The target is a phosphotyrosine protein phosphatase I domain-containing protein from Chloroflexota. The site spans several loops and their neighbouring helices, mixing charged, polar and nonpolar side chains.

Target sequence: MPSVLFVCTGNLHRSPMAEYFFKDKIGQNPAWQIASAGTYTRNGLPTTPEVITVMNQYGINARNHRSQEINRILLENYNLILCLASNHKEALQAEFPDLAERIFLLSEMGGKTVDVEDPIGGPMLEFQAAAREINEYLTTGFERIVELAG

The starting design is a helical minibinder of 93 residues: MTEEERKILAAFALADKNYKIYKRQAVRLARSGGPETRRAVEEVSRTYFANHLELARKLARGDDVDAVMALERKYMAEILALFREVAEIQRGE

Here is the predicted structure of the unmutated complex.
Amino acid sequence: MPSVLFVCTGNLHRSPMAEYFFKDKIGQNPAWQIASAGTYTRNGLPTTPEVITVMNQYGINARNHRSQEINRILLENYNLILCLASNHKEALQAEFPDLAERIFLLSEMGGKTVDVEDPIGGPMLEFQAAAREINEYLTTGFERIVELAG
Amino acid sequence: MTEEERKILAAFALADKNYKIYKRQAVRLARSGGPETRRAVEEVSRTYFANHLELARKLARGDDVDAVMALERKYMAEILALFREVAEIQRGE
């Protein structure tokens, strides 16, 4: 069963955008297991109005997203783990070194090595830019993601 | 947005900011140092990520957010002090 987990700090901005964009690209395919999580968060937090607004501009409804924290059981259920930035990747590698071969930057799927910055505290334009960047990496890296996710 | 949610978002921002500070120091010293300096940077890095994991667990279980952030600031000051010690090792190499 193909599976991918998207990871950022709070699981409120970047990784929910990635999760929902990828679900949309796959067409809500029930054969896929797609989720997102945070390295430094609490369970059950809603995403922010800015993310809901930006995702609506793509025709995607993210209002039911609730944050979840990383743990070993969660990570073990996913063949591919895609981190929005290097701090997420390093934190996961430090805690779960045995899973390192599953853990990549999102941008690495398209042959780059760059972080997606958290738009927290910024104007709507920064949320829109983060969403565009994430969607672009999912598009350019789509074949690689499908290959690695299983 | 509730006051608690605002505090949690501030905690996320502080953690991301501190990572950038930590990483800048770690890369600078490792890139310019010899083997002893690089080993010392690795030890500081292990401490940094152990601290981060402890803070993440406190946040997740519902500890007071202001207290978690205060502890993070204390831990970060200690990390920076350790990097100053690493810089002394680097000068001796």
């Amino acid at each position: 069963m193909p599976s991918v987990l998207f990871v950022c700090t709070g699981n409120l901005h970047r990784s929910p955008m990635a999760e929902y964009f990828f679900k949309d690209k796959i067409g809500q395919n029930p054969a896929w297991q797609i989720a997102s999580a945070g390295t430094y968060t609490r369970n059950g937090l809603p995403t922010t109005p800015e993310v809901i607004t930006v995702m609506n501009q793509y025709g995607i409804n993210a209002r039911n997203h609730r944050s979840q924290e990383i743990n070993r059981i969660l990570l073990e259920n996913y063949n591919l783990i895609l981190c929005l930035a290097s701090n997420h990747k390093e934190a996961l590698q430090a805690e779960f070194p045995d899973l390192a071969e599953r853990i990549f930057l999102l941008s690495e799927m398209g042959g780059k090595t760059v972080d997606v910055e958290d738009p927290i505290g910024g104007p709507m334009l920064e949320f829109q830019a983060a969403a565009r960047e994430i969607n672009e990496y999912l598009t350019t890296g789509f074949e690689r993601i499908v290959e690695l996710a299983g | 947005m509730t006051e608690e949610e605002r505090k949690i978002l501030a905690a996320f921002a502080l953690a991301d900011k501190n990572y950038k500070i930590y990483k800048r120091q770690a890369v600078r010293l490792a890139r310019s140092g010899g083997p002893e300096t690089r080993r010392a940077v690795e030890e500081v890095s292990r401490t940094y990520f152990a601290n981060h994991l402890e803070l993440a667990r406190k946040l997740a279980r519902g500890d007071d957010v202001d207290a978690v952030m205060a502890l993070e600031r204390k831990y970060m000051a200690e990390i920076l002090a350790l990097f100053r010690e690493v810089a002394e090792i680097q000068r001796g190499e």

Target and binder are modelled together, so every structure and binding outcome here is computed, not measured. Each candidate makes substitutions in the reference, the best binder so far, which is initially the starting design. The substitutions are kept only if the candidate comes out ahead.

What follows from changing tyrosine 19 to methionine and leucine 53 to asparagine?

Prediction: The candidate comes out far behind. In helix 1, binder Tyr19 hydrogen-bonds to target Ser86 and Glu90, whereas methionine merely rests against target Asn87. Binder Asn53 still touches target Glu95, but binder Asp16 loses its salt bridge to target Arg14. The weakened polar network may explain the drop.

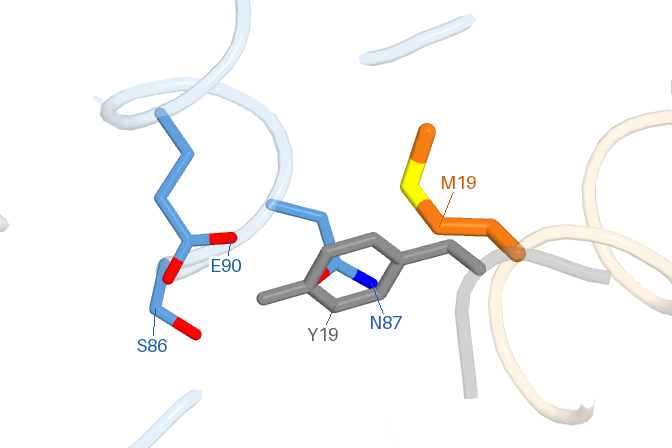
Tyrosine 19 to methionine near target Ser86, Asn87 and Glu90, with the old side chain gray, the new orange and target residues blue. Throughout, dashed lines are the polar contacts of just the one model drawn; the discussion ignores those that don't recur across predictions.

How does the binder fare with arginine 57 to asparagine and alanine 60 to tyrosine?

Prediction: It is greatly inferior by the score and cannot be placed reliably. Both helix 2 residues originally graze the target, Arg57 at target Glu95 and Ala60 at target Thr41, Arg42 and Glu69. Tyrosine may be too bulky here.

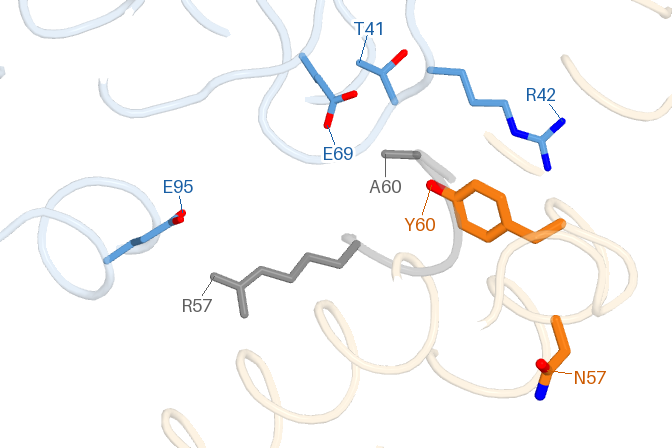
Alanine 60 to tyrosine and arginine 57 to asparagine, overlaid on the reference pose near target Thr41, Arg42, Glu69 and Glu95.

What about leucine 59 to methionine with aspartate 63 to proline?

Prediction: Modelled binding is sharply reduced, and the pose is uncertain. Binder Leu59 normally lies against target Tyr40, Thr41 and Arg42, and both it and the loop residue Asp63 make backbone hydrogen bonds with that arginine. Either substitution could disturb this arrangement.

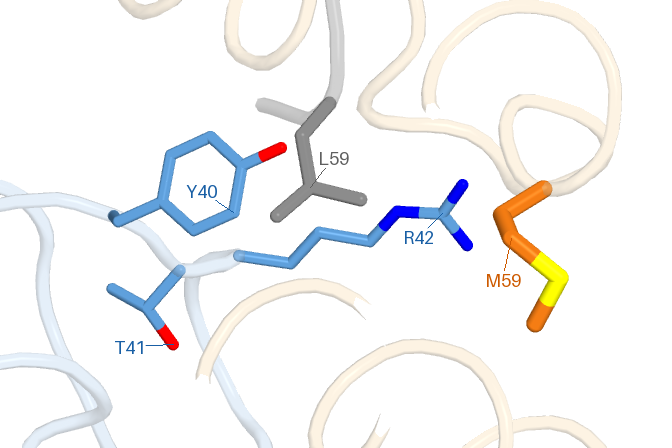
Leucine 59 to methionine, overlaid on the reference pose beside target Tyr40, Thr41 and Arg42.

Suppose the same positions change from leucine 59 to alanine and aspartate 63 to asparagine?

Prediction: The pair is predicted to destabilize the complex. The backbone hydrogen bonds survive, but alanine packs only against target Tyr40, probably leaving the space beside target Thr41 and Arg42 underfilled.

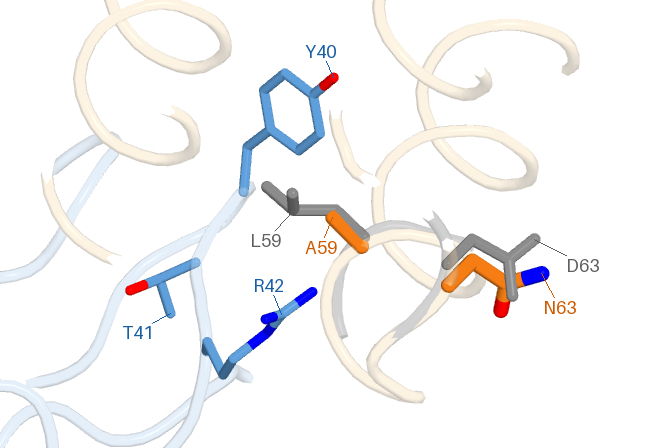
Leucine 59 to alanine and aspartate 63 to asparagine beside target Tyr40, Thr41 and Arg42.

What is the effect of alanine 15 to phenylalanine and tyrosine 22 to glycine?

Prediction: The candidate falls far behind, with no dependable pose. Binder Ala15 sits against target Tyr40, where another ring may not fit. Binder Tyr22 only brushes target Glu90, but glycine could loosen helix 1.

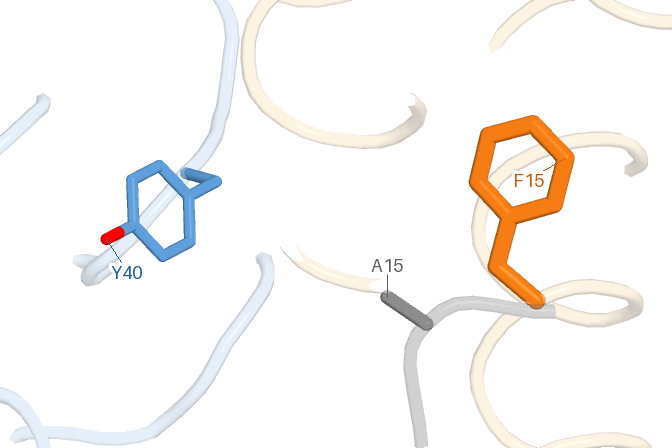
Alanine 15 to phenylalanine beside target Tyr40.

How does tyrosine 19 to methionine do alongside alanine 56 to glycine?

Prediction: It is inferior by the score. Methionine again gives up the hydrogen bonds to target Ser86 and Glu90, while glycine removes a methyl group nestled against target Tyr40. New hydrogen bonds to target Thr39 and Thr41 apparently fail to compensate.

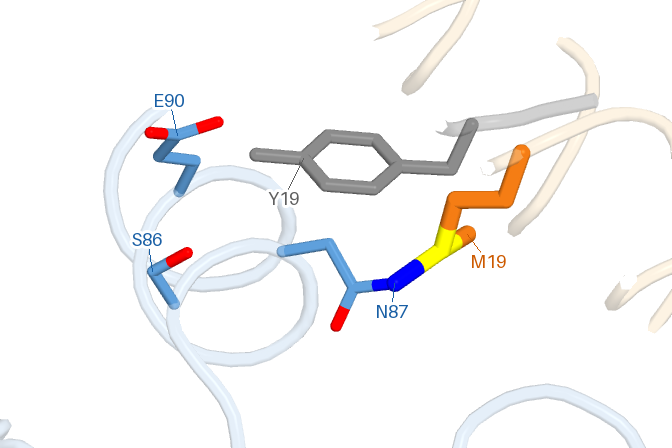
Tyrosine 19 to methionine near target Ser86, Asn87 and Glu90.

What happens with glutamate 4 to isoleucine and aspartate 16 to tyrosine?

Prediction: Computed binding drops steeply. Binder Glu4 loses its salt bridge to target Arg42. Binder Asp16, though near the like-charged target Asp118, pairs with target Arg14 and hydrogen-bonds to target Thr9 and Asn87; tyrosine does none of this. Removing acids that face arginines is the likely cost.

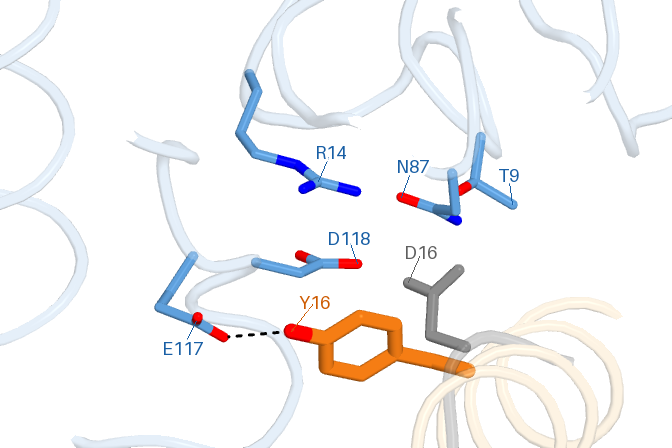
Aspartate 16 to tyrosine among target Thr9, Arg14, Asn87, Glu117 and Asp118.

And glutamate 4 to alanine with leucine 59 to phenylalanine?

Prediction: This candidate is far inferior. Alanine cannot bridge to target Arg42. Phenylalanine keeps leucine's partners, but the binder shifts and its Asp16 lets go of target Arg14 and Asn87. The larger ring may be displacing it.

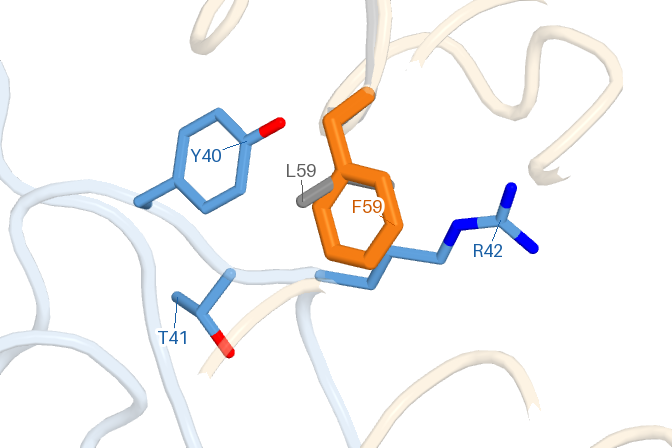
Leucine 59 to phenylalanine beside target Tyr40, Thr41 and Arg42.

Where do alanine 11 to glutamate and alanine 60 to tyrosine leave the design?

Prediction: They leave it far behind, its placement unresolved. Binder Ala11 originally just reaches target Tyr40. Both candidates with tyrosine at 60 lack a reliable pose, suggesting crowding, though neither tests it alone.

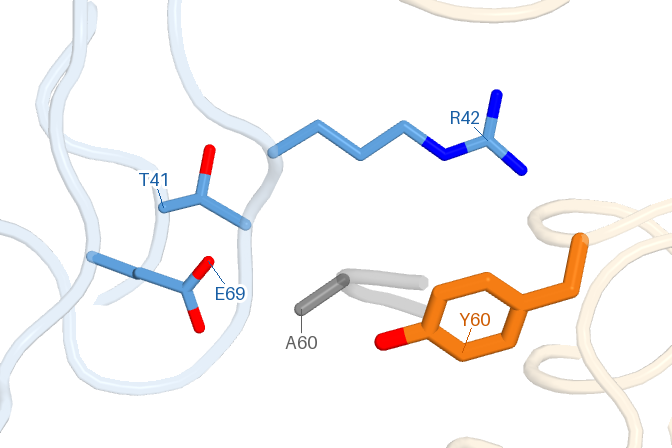
Alanine 60 to tyrosine, overlaid on the reference pose near target Thr41, Arg42 and Glu69.

What comes of lysine 23 to arginine and valine 68 to alanine?

Prediction: The complex is predicted to be strongly destabilized. Arginine preserves the salt bridge to target Glu90, and the helix 3 alanine loses only a glancing contact with target Tyr40. The contacts do not explain so large a drop.

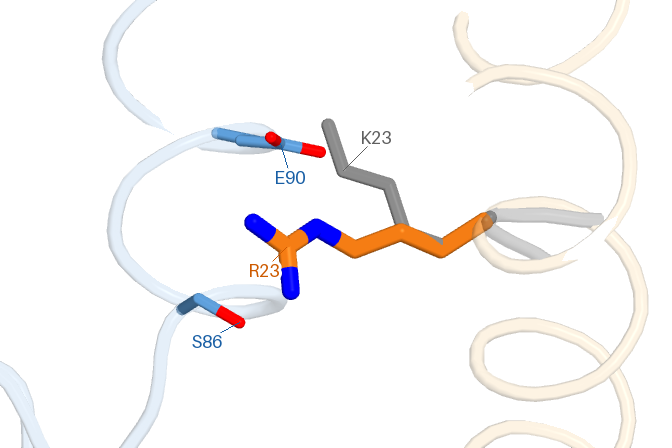
Lysine 23 to arginine near target Ser86 and Glu90.

How do glutamate 5 to aspartate and tyrosine 19 to phenylalanine compare with the reference?

Prediction: They come out behind. Binder residue 5 stays peripheral, skimming target Leu45 instead of Pro46. Phenylalanine lies against target Ser86, Asn87 and Glu90 but cannot hydrogen-bond to them, suggesting that tyrosine's hydroxyl matters.

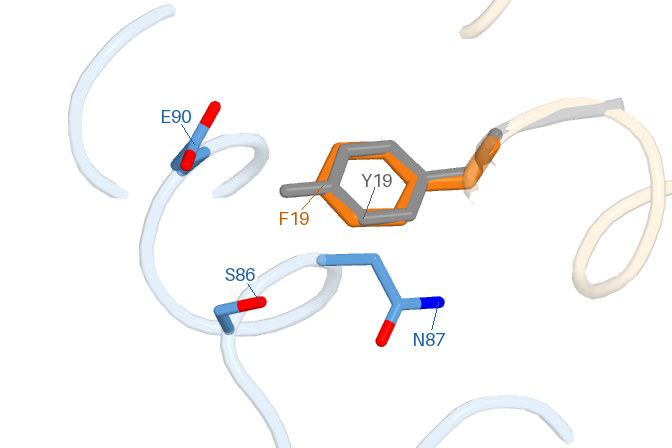
Tyrosine 19 to phenylalanine near target Ser86, Asn87 and Glu90.

What if the substitutions are lysine 20 to glycine and arginine 31 to alanine?

Prediction: Expected binding is reduced. Glycine removes a salt bridge to target Glu117 and may weaken helix 1. Binder residue 31 has no lasting target contact in either form.

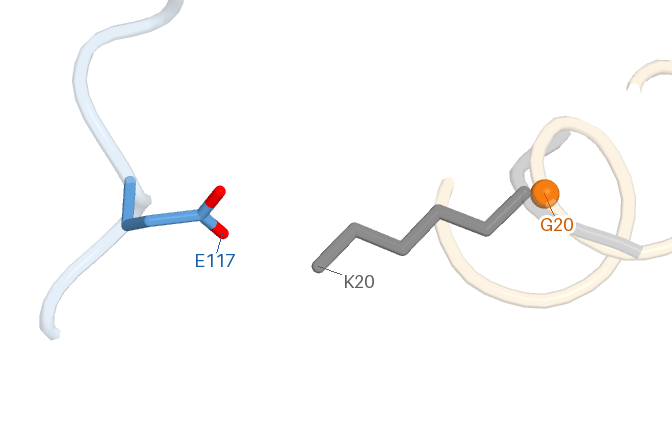
Lysine 20 to glycine near target Glu117.

What results from lysine 20 to arginine and leucine 59 to tryptophan?

Prediction: The candidate is inferior by the score. Arginine keeps the bridge to target Glu117 and adds bonds to target Asp115 and Asn87. Tryptophan, however, loses contact with target Tyr40, and the binder moves, pulling its Ile8 off target Arg42 and Leu45. Bulk at 59 may outweigh the gains.

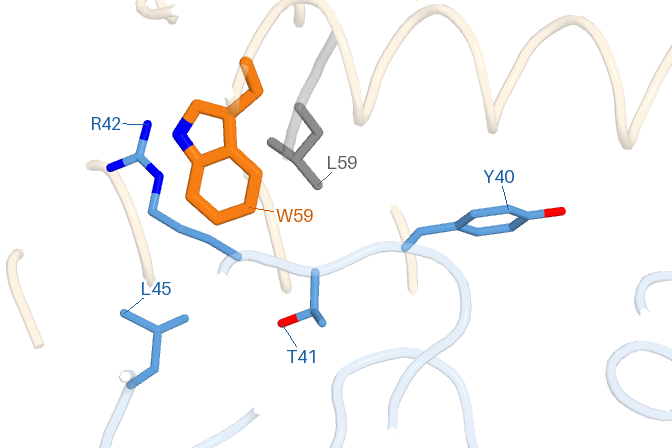
Leucine 59 to tryptophan near target Tyr40, Thr41, Arg42 and Leu45.

How does the complex respond to leucine 53 to aspartate and aspartate 63 to proline?

Prediction: It is predicted to be less stable. Binder Asp53 brings a negative charge next to target Glu95, probably causing repulsion. Proline, which has no backbone amide hydrogen, loses the bond to target Arg42, although binder Gly62 forms one instead.

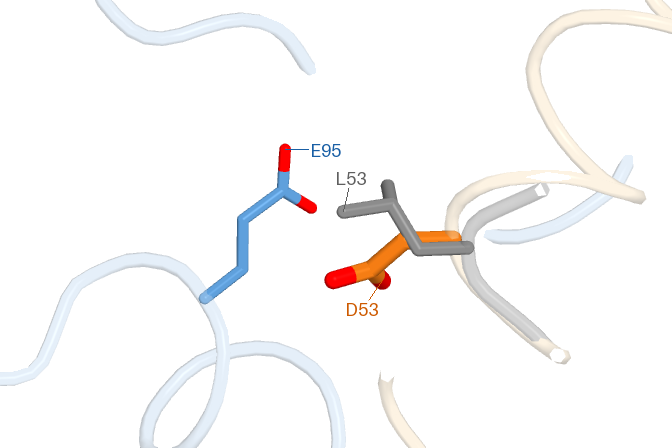
Leucine 53 to aspartate beside target Glu95.

What about alanine 60 to serine with aspartate 63 to glutamate?

Prediction: The candidate comes out ahead and becomes the reference. Where alanine only grazes target Glu69, serine settles against it and forms a hydrogen bond. Glutamate retains the backbone bond to target Arg42. A small hydroxyl facing a carboxylate plausibly explains the gain, though serine is not tested alone.

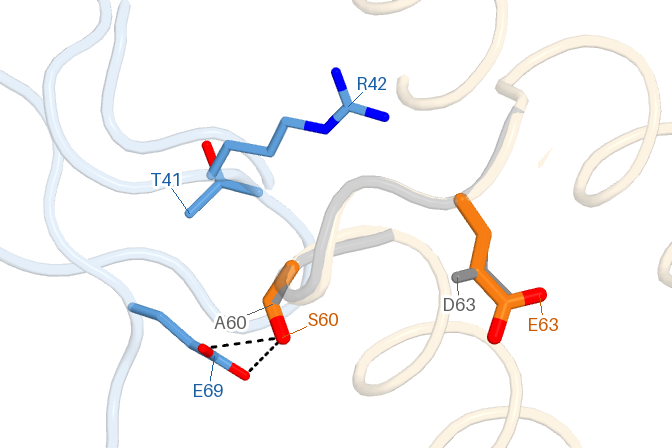
Alanine 60 to serine and aspartate 63 to glutamate near target Thr41, Arg42 and Glu69.

What do phenylalanine 12 to glutamine and proline 35 to glutamate do?

Prediction: Predicted binding is improved, and both substitutions join the reference. Glutamine gives up phenylalanine's contact with target Leu12 but stays against target Thr9, Gly10 and Tyr40, and hydrogen-bonds to target Thr41 and the Tyr40 backbone. Binder Leu9 now meets target Leu12, and binder Glu72 bonds to target Tyr40. An amide may suit these polar loops better, though Glu35, away from the target, could help through helix 2.

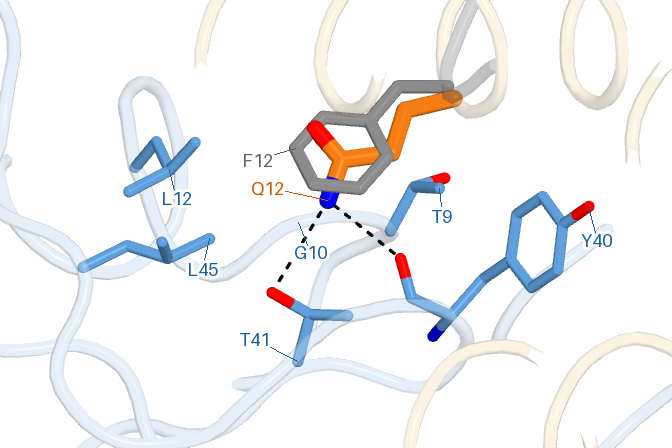
Phenylalanine 12 to glutamine among target Thr9, Gly10, Leu12, Tyr40, Thr41 and Leu45.

What is the outcome of lysine 20 to histidine and phenylalanine 49 to asparagine?

Prediction: Modelled binding is essentially unchanged, so the reference stays. Histidine loses the salt bridge to target Glu117. Asparagine, in helix 2, gives up contact with target Ala91 but hydrogen-bonds to target Glu90, as binder Tyr22 now does. Gains and losses may cancel.

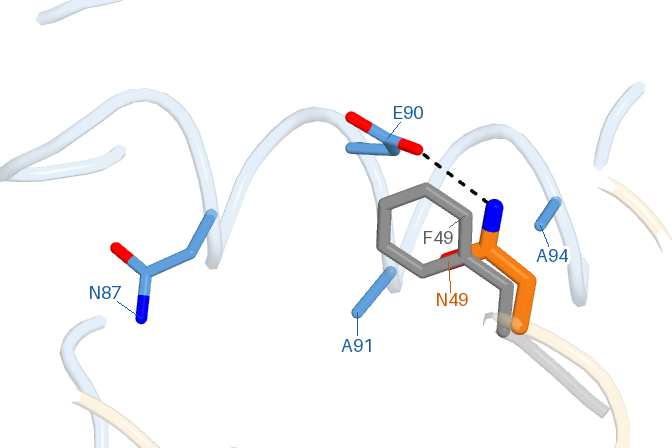
Phenylalanine 49 to asparagine near target Asn87, Glu90, Ala91 and Ala94.

How does the design fare with tyrosine 19 to threonine and leucine 59 to phenylalanine?

Prediction: It comes out far behind. Threonine has a hydroxyl but seems too short to reach target Ser86 and Glu90, touching only Asn87. Phenylalanine keeps leucine's contacts, yet binder Glu5, Ile8 and Leu9 each lose one.

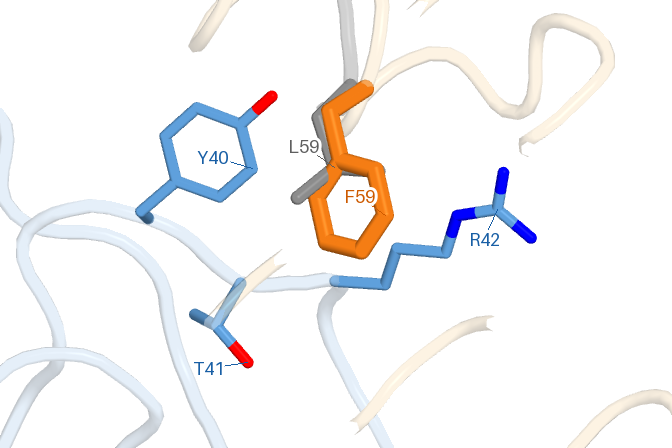
Leucine 59 to phenylalanine beside target Tyr40, Thr41 and Arg42.

The best design overall carries Gln12, Glu35, Ser60 and Glu63. It is far superior to the start by the score, and its interface is predicted with confidence.

Final sequence: MTEEERKILAAQALADKNYKIYKRQAVRLARSGGEETRRAVEEVSRTYFANHLELARKLSRGEDVDAVMALERKYMAEILALFREVAEIQRGE

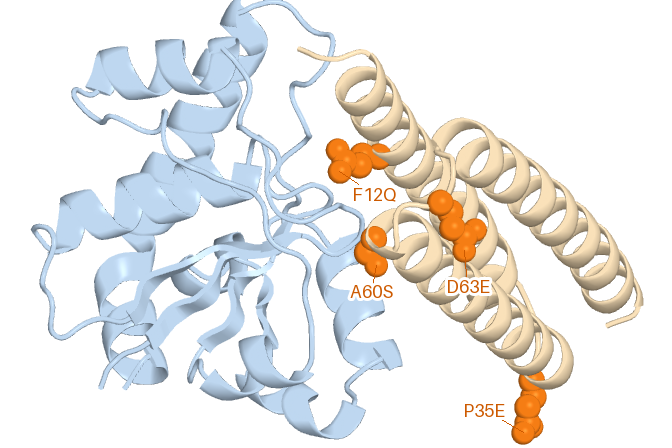
The final complex, with the target pale blue, the binder pale orange and side chains that differ from the start as orange spheres.

Since substitutions come in pairs, lessons about single positions are inferences. Around target Tyr40, Thr41 and Arg42, the predictions favor a close fit: alanines at binder positions 15 and 56, leucine at 59, and a loop residue at 63 whose backbone can bond to Arg42. They also favor glutamine at 12 for the polar groups of these target loops, and serine at 60 for target Glu69.

Elsewhere the predictions favor binder Glu4 and Asp16 opposite target Arg42 and Arg14, and binder Tyr19, whose length and hydroxyl suit target Ser86 and Glu90. Binder Lys20 and Lys23 complement target Glu117 and Glu90, though positions 20 and 49 tolerate change together. The predictions argue against large rings at binder positions 15, 16, 59 and 60, glycine in the contacting helices, proline at 63, and an acid facing target Glu95.